A minibinder for an antirestriction protein

A phenylalanine on one of the target's helices is the most distinctive residue of this site, with aromatic and basic side chains of the binder gathered around its ring. The target is an antirestriction protein from Enterobacterales, possibly a single domain of it, and our binder is a helical miniprotein of 80 residues.

The target sequence: MNQTGHPLPADDACRELSALYVSVVPEHERQDFWRRHFGTVPPWLSPELTILSWFSRLYREYSGGYWHFYTLSNGGVFMAPDSQETYDLYCKSNGNRATLGAEAAGIAACLMTYSHLSFVTARGDMAEHYYRLRDYALRHPESRDILNLTD

The starting binder: MIEEILDKMKEEFDKVKDIYERKKVYKKYVDEIIEELEKEGVEIDEEIIRYVLAHKLGGVPFEDTSNRDIRLLKKLLKLN

That phenylalanine is F119. Binder F13 meets it from helix 1, and R22, K23 and Y26 from helix 2. The start of helix 2 lies against target Y131, while helix 3 and the following loop reach target W44, W54, R57 and H116.

Every structure here, and every judgment that binding rises, falls or holds, comes from computation rather than measurement. Each mutant is made from the best binder so far, the incumbent, and compared with it.

We begin with R50->I in helix 3, which is predicted to be severely damaging. The arginine hydrogen-bonds to the backbone of target F119 and lies against V120 and A122. Isoleucine's side chain cannot make that bond, which may be why the mutant cannot be reliably placed on the target.

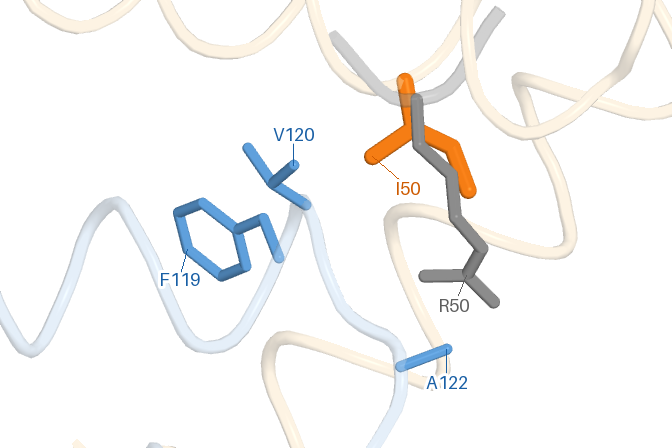
R50->I, with the old side chain in gray, the new one in orange, and target F119, V120 and A122 in blue. Here and below, any dashes link polar atoms that lie close in one sampled model; the discussion ignores those that don't recur across predictions.

Pairing F13->Y with I19->R gives a large predicted loss. In the incumbent, F13 touches target F119, and I19 nestles among target S115, A127, Y130 and Y131. A charge in that largely nonpolar niche could be costly, but the mutant's binding position is uncertain and we cannot separate the two mutations.

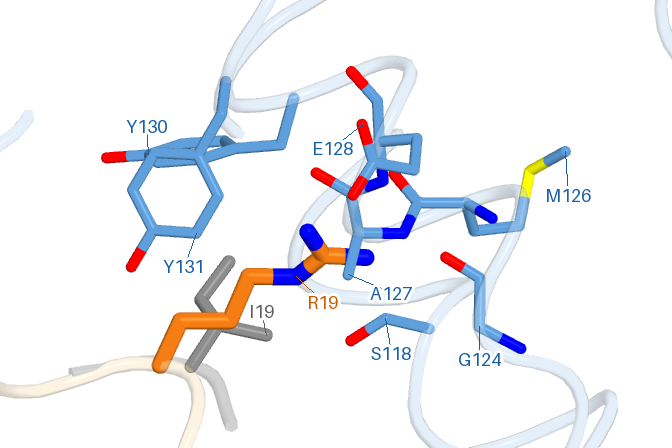
I19->R laid onto the earlier design's pose, near target A127, Y130 and Y131.

With H55->K in helix 3, predicted affinity decreases sharply. The histidine rests against target H116, and a flexible, charged lysine may be a poor substitute for a ring there. No dependable arrangement emerges to show what the lysine does.

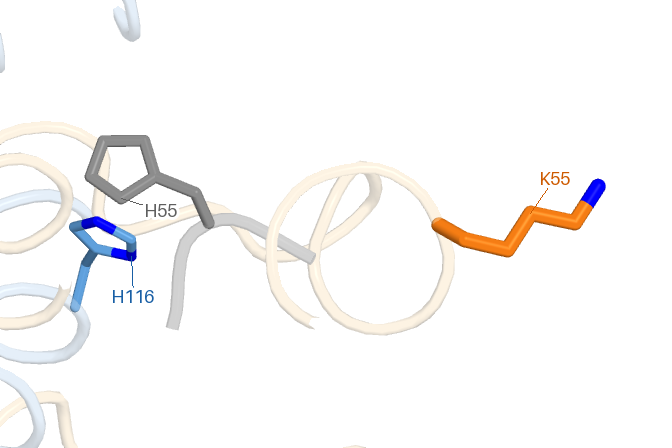
H55->K laid onto the earlier design's pose, beside target H116.

The mutation I19->L, at the start of helix 2, comes out ahead in the prediction. Leucine keeps the contacts with target A127, Y130 and Y131, including the backbone hydrogen bond to Y131, and here trades S115 for F119. Moving the branch one carbon outward plausibly fits this hydrophobic niche better. Elsewhere, binder K23 picks up target A127 and binder P61 picks up target R57, while binder R50 leaves target A122. This mutant becomes the incumbent.

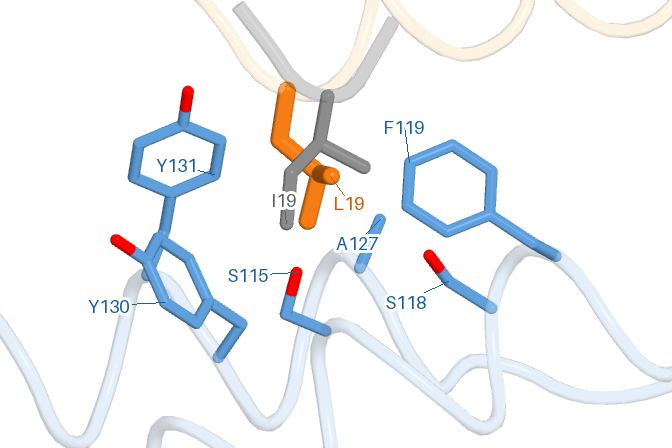
I19->L among target S115, F119, A127, Y130 and Y131.

On this background, R50->I again has a strongly negative predicted effect. It removes the arginine that bonds to the backbone of target F119 and touches V120, and the binder is left without a credible placement.

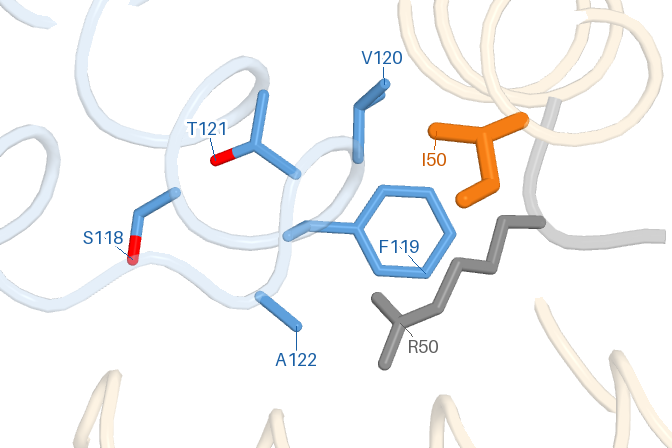
R50->I beside target F119, V120 and A122.

The double mutant R22->V with Y26->I falls far behind in the prediction. Both original helix 2 residues lean on target F119. Shorter, beta-branched side chains may fail to reach its ring, although the complex is too uncertain to confirm this or to single out either mutation.

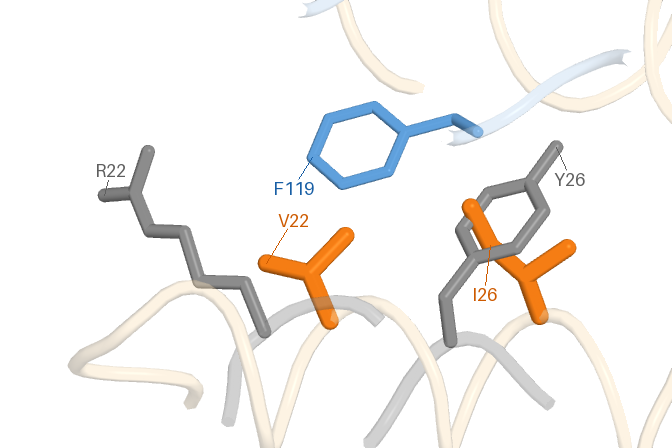
R22->V and Y26->I beside target F119.

Combining F13->R with R22->Y is predicted to be highly damaging. The incumbent offers target F119 a ring from position 13 and an arginine from position 22. The mutant reverses that arrangement and finds no convincing way to dock, which suggests that the same kinds of chemistry are not enough when they sit in different places.

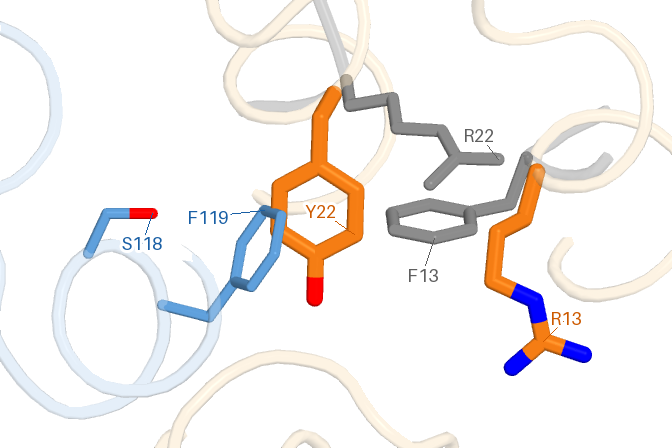
F13->R and R22->Y laid onto the earlier design's pose, with target S118 and F119.

For K23->F in helix 2, the predicted effect is negative. Lysine hydrogen-bonds to the backbone of target S118 and touches F119 and A127. Phenylalanine contacts target F119 and A122, but its ring has no donor for a backbone carbonyl, a likely reason for the loss. Binder R50 also shifts its hydrogen bond from the backbone of target F119 to that of V120.

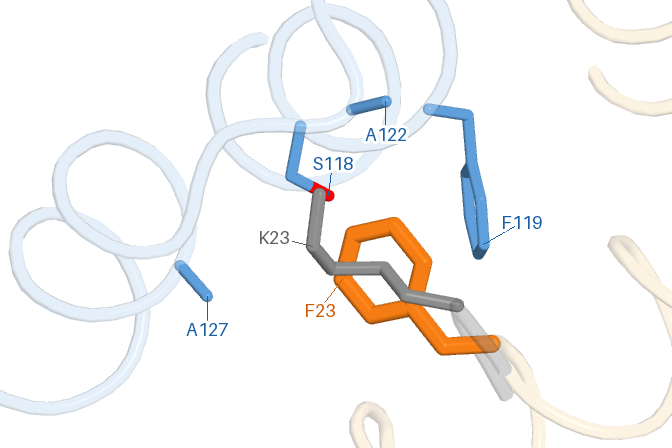
K23->F with target S118, F119, A122 and A127.

With K23->R and E47->I together, predicted affinity increases. Arginine keeps the bond to the target's S118 backbone and the contact with F119, and adds a bond to the R123 backbone, though it lets go of A127 here. In helix 3, the glutamate only grazes the target, whereas isoleucine settles against target P42 and W44. Both richer hydrogen bonding and a nonpolar partner for those rings could help, and we cannot divide the credit. Both mutations pass into the new incumbent.

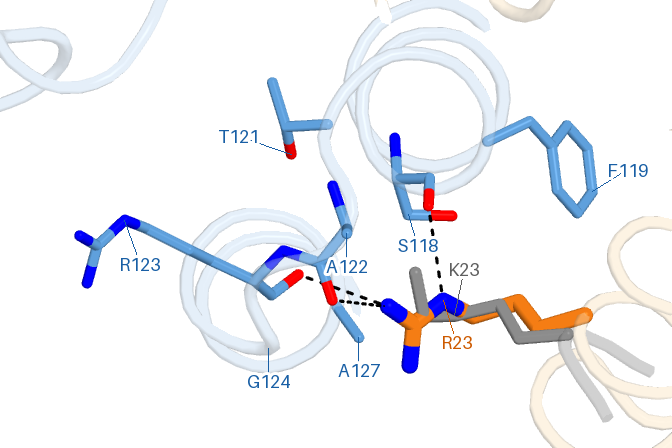
K23->R with target S118, F119, R123 and A127.

Introducing R50->I into this incumbent brings a large predicted loss. This time there is a structure to interpret. Isoleucine merely brushes target V120, without the arginine's bond to the F119 backbone or its contact with A122. Binder L19, I47 and H55 also lose touch with target F119, P42 and H116, respectively, so the disturbance seems to spread across the interface.

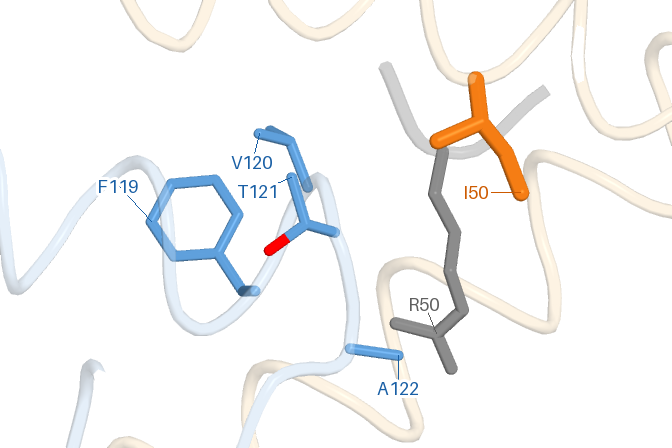
R50->I near target F119, V120, T121 and A122.

The helix 3 mutant A54->E comes out behind in the prediction. The alanine has a backbone hydrogen bond with target H116. Glutamate instead presses against target H116 and F119, and binder H55 loses its own contact with H116. Binder I47 and Y51 gain contacts with target T121 and V120, but a larger, charged group may be awkward so close to those rings.

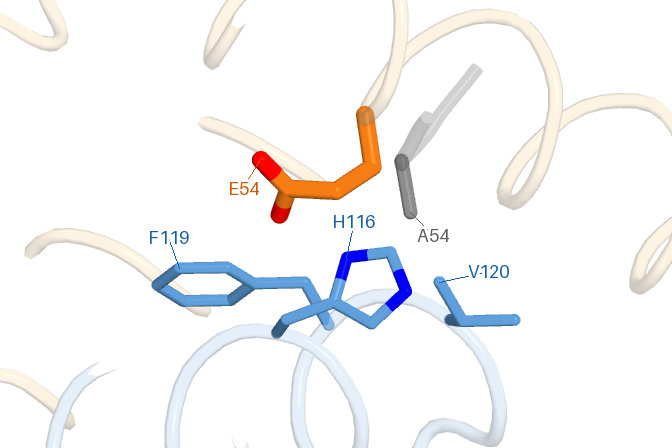
A54->E beside target H116, F119 and V120.

Together, Y20->F and R23->A are predicted to be damaging. Binder position 20 keeps target Y131 but loses A127. Alanine at 23 still touches target F119, but the hydrogen bonds to the S118 and R123 backbones disappear, and binder H55 parts from target H116. The missing bonds would fit what we saw with K23->F, although the other mutation may contribute.

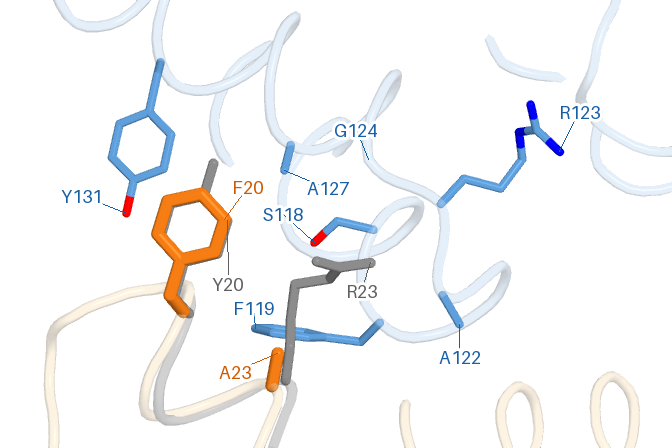
Y20->F and R23->A with target S118, F119, R123, A127 and Y131.

On its own, R22->H makes predicted affinity decrease steeply. Histidine still contacts target F119, as arginine does, while binder H55 loses target H116 and binder Y51 gains target V120. These shifts hardly explain so large an effect. Arginine's length or positive charge may supply something histidine lacks.

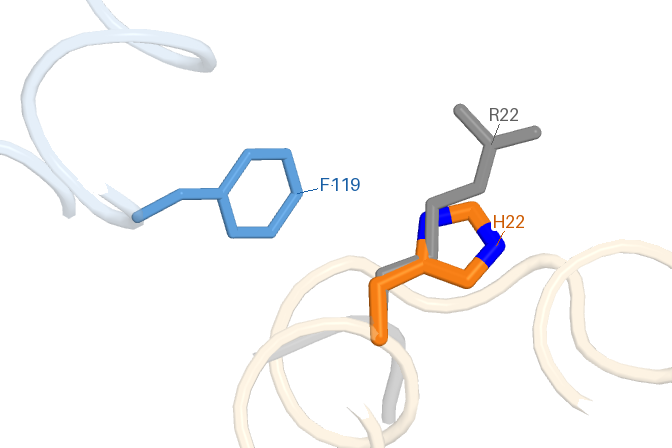
R22->H beside target F119.

The predicted effect of R50->Y is strongly negative. Tyrosine only skims target F119 and V120, and its hydroxyl does not take over the hydrogen bond to the F119 backbone. Binder G59 also loses its backbone bond with target R57. Taken with the isoleucine mutants, this suggests that bulk cannot replace arginine's flexible reach and hydrogen-bonding tip.

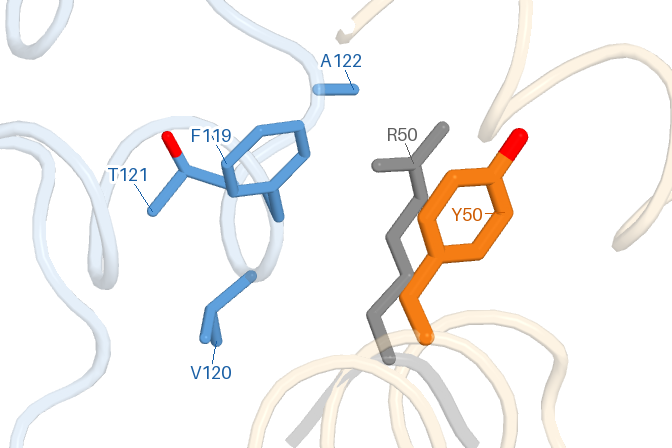
R50->Y with target F119, V120 and A122.

The mutant carrying D18->P and R22->S comes out far behind in the prediction. In the loop before helix 2, the aspartate has only a faint contact with target Y131, and proline meets target D151 instead. Serine at 22 gives up target F119 and holds no lasting contact, while binder I47 loses target W44. Uncovering F119 is a plausible cause, but proline's constraint on the loop could also matter.

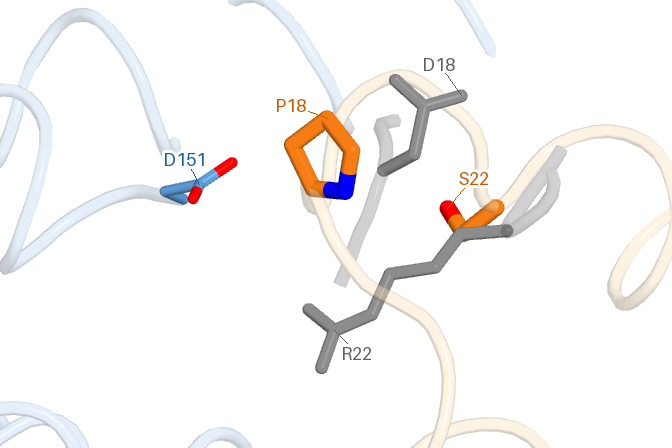
D18->P and R22->S, with the old binder laid onto the new pose, near target D151.

In the loop after helix 3, G59->E is predicted to be advantageous. Glycine makes a backbone hydrogen bond with target R57, whereas glutamate scarcely reaches that residue, so the contacts do not account for the gain. Attraction between opposite charges or a less floppy loop might, but both are conjecture. This mutant takes over as the incumbent.

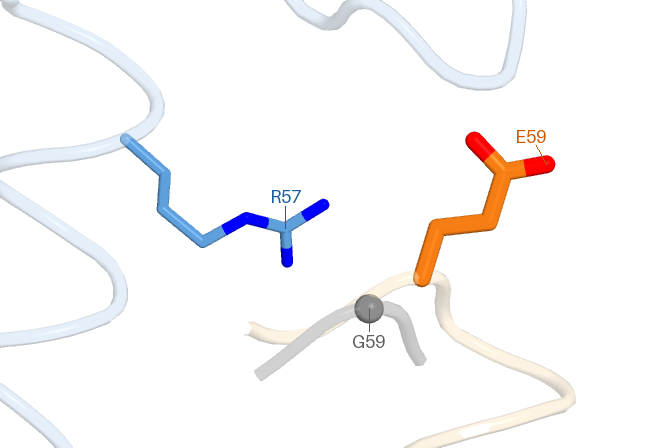
G59->E beside target R57.

With Y51->M in helix 3, we get a predicted loss. Methionine retains the tyrosine's contacts with target W44 and L45 and even adds V120, but a salt bridge between binder K17 and target D151 disappears elsewhere. That lost bridge may be responsible, or a broad aromatic ring may suit the tryptophan better than a thin, flexible chain.

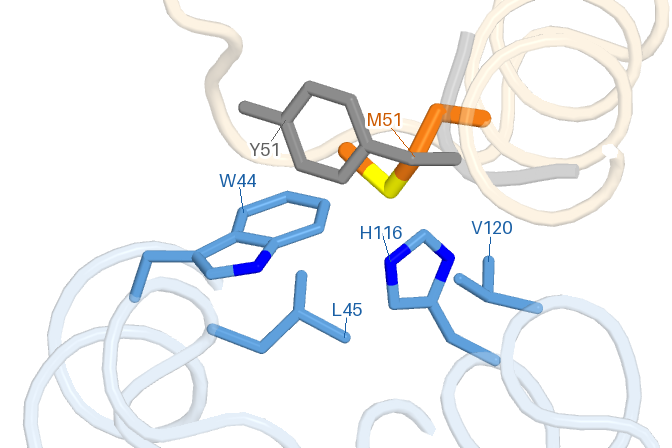
Y51->M with target W44, L45 and V120.

The pair Y26->F and G58->T is predicted to be tolerated, leaving things about level. Phenylalanine preserves the contact with target F119, suggesting that the tyrosine's hydroxyl is dispensable. At the end of helix 3, threonine exchanges glycine's backbone bond with target R57 for a hydrogen bond to target H116, and binder Y20 gains a backbone bond with target Y131. The mutations might each be neutral or might offset one another. The incumbent stays.

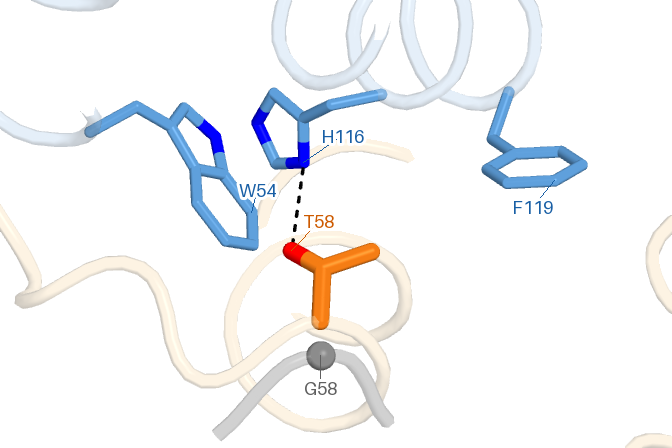
G58->T with target W54, H116 and F119.

The best design overall thus carries I19->L, K23->R, E47->I and G59->E, and it comes out far ahead of the starting binder in the prediction, with a confidently modelled interface.

Its sequence: MIEEILDKMKEEFDKVKDLYERRKVYKKYVDEIIEELEKEGVEIDEIIIRYVLAHKLGEVPFEDTSNRDIRLLKKLLKLN

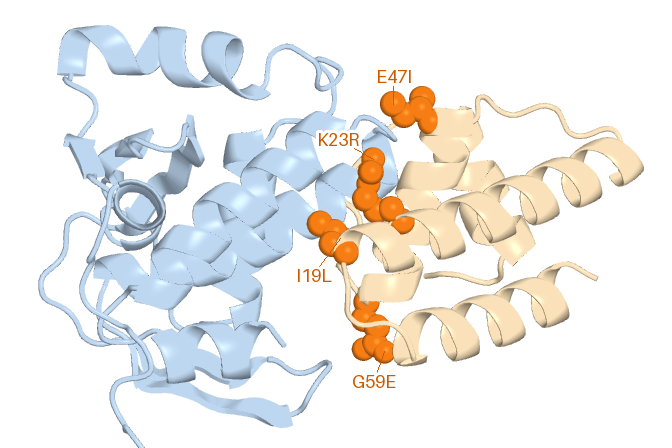
The whole final complex, with the target in pale blue, the binder in pale orange, and the side chains that differ from the start as orange spheres.

So what does this target want from a binder? The predictions favor enclosing target F119 with binder F13, L19, R22, R23 and an aromatic ring at 26. Leucine is preferred to isoleucine at 19, where it also lies against target A127, Y130 and Y131. Arginine is favored at 22, where even a replacement that still touches the ring does badly. They also favor long hydrogen-bond donors for the target backbone between S118 and R123, supplied by binder R23 and R50.

Around that center, the favored design covers target P42, W44 and L45 with binder I47, I48 and the aromatic Y51, although I47 is only ever introduced alongside R23. It faces target H116 with a small residue at binder position 54 and histidine at 55, and places glutamate at 59 near target R57.

The predictions argue against replacing binder R22 or R50, removing the donor at 23, putting glutamate at 54 or lysine at 55, and trading the ring at 51 for methionine. Arginine at 13 or 19 also looks unfavorable, though that evidence comes only from double mutants.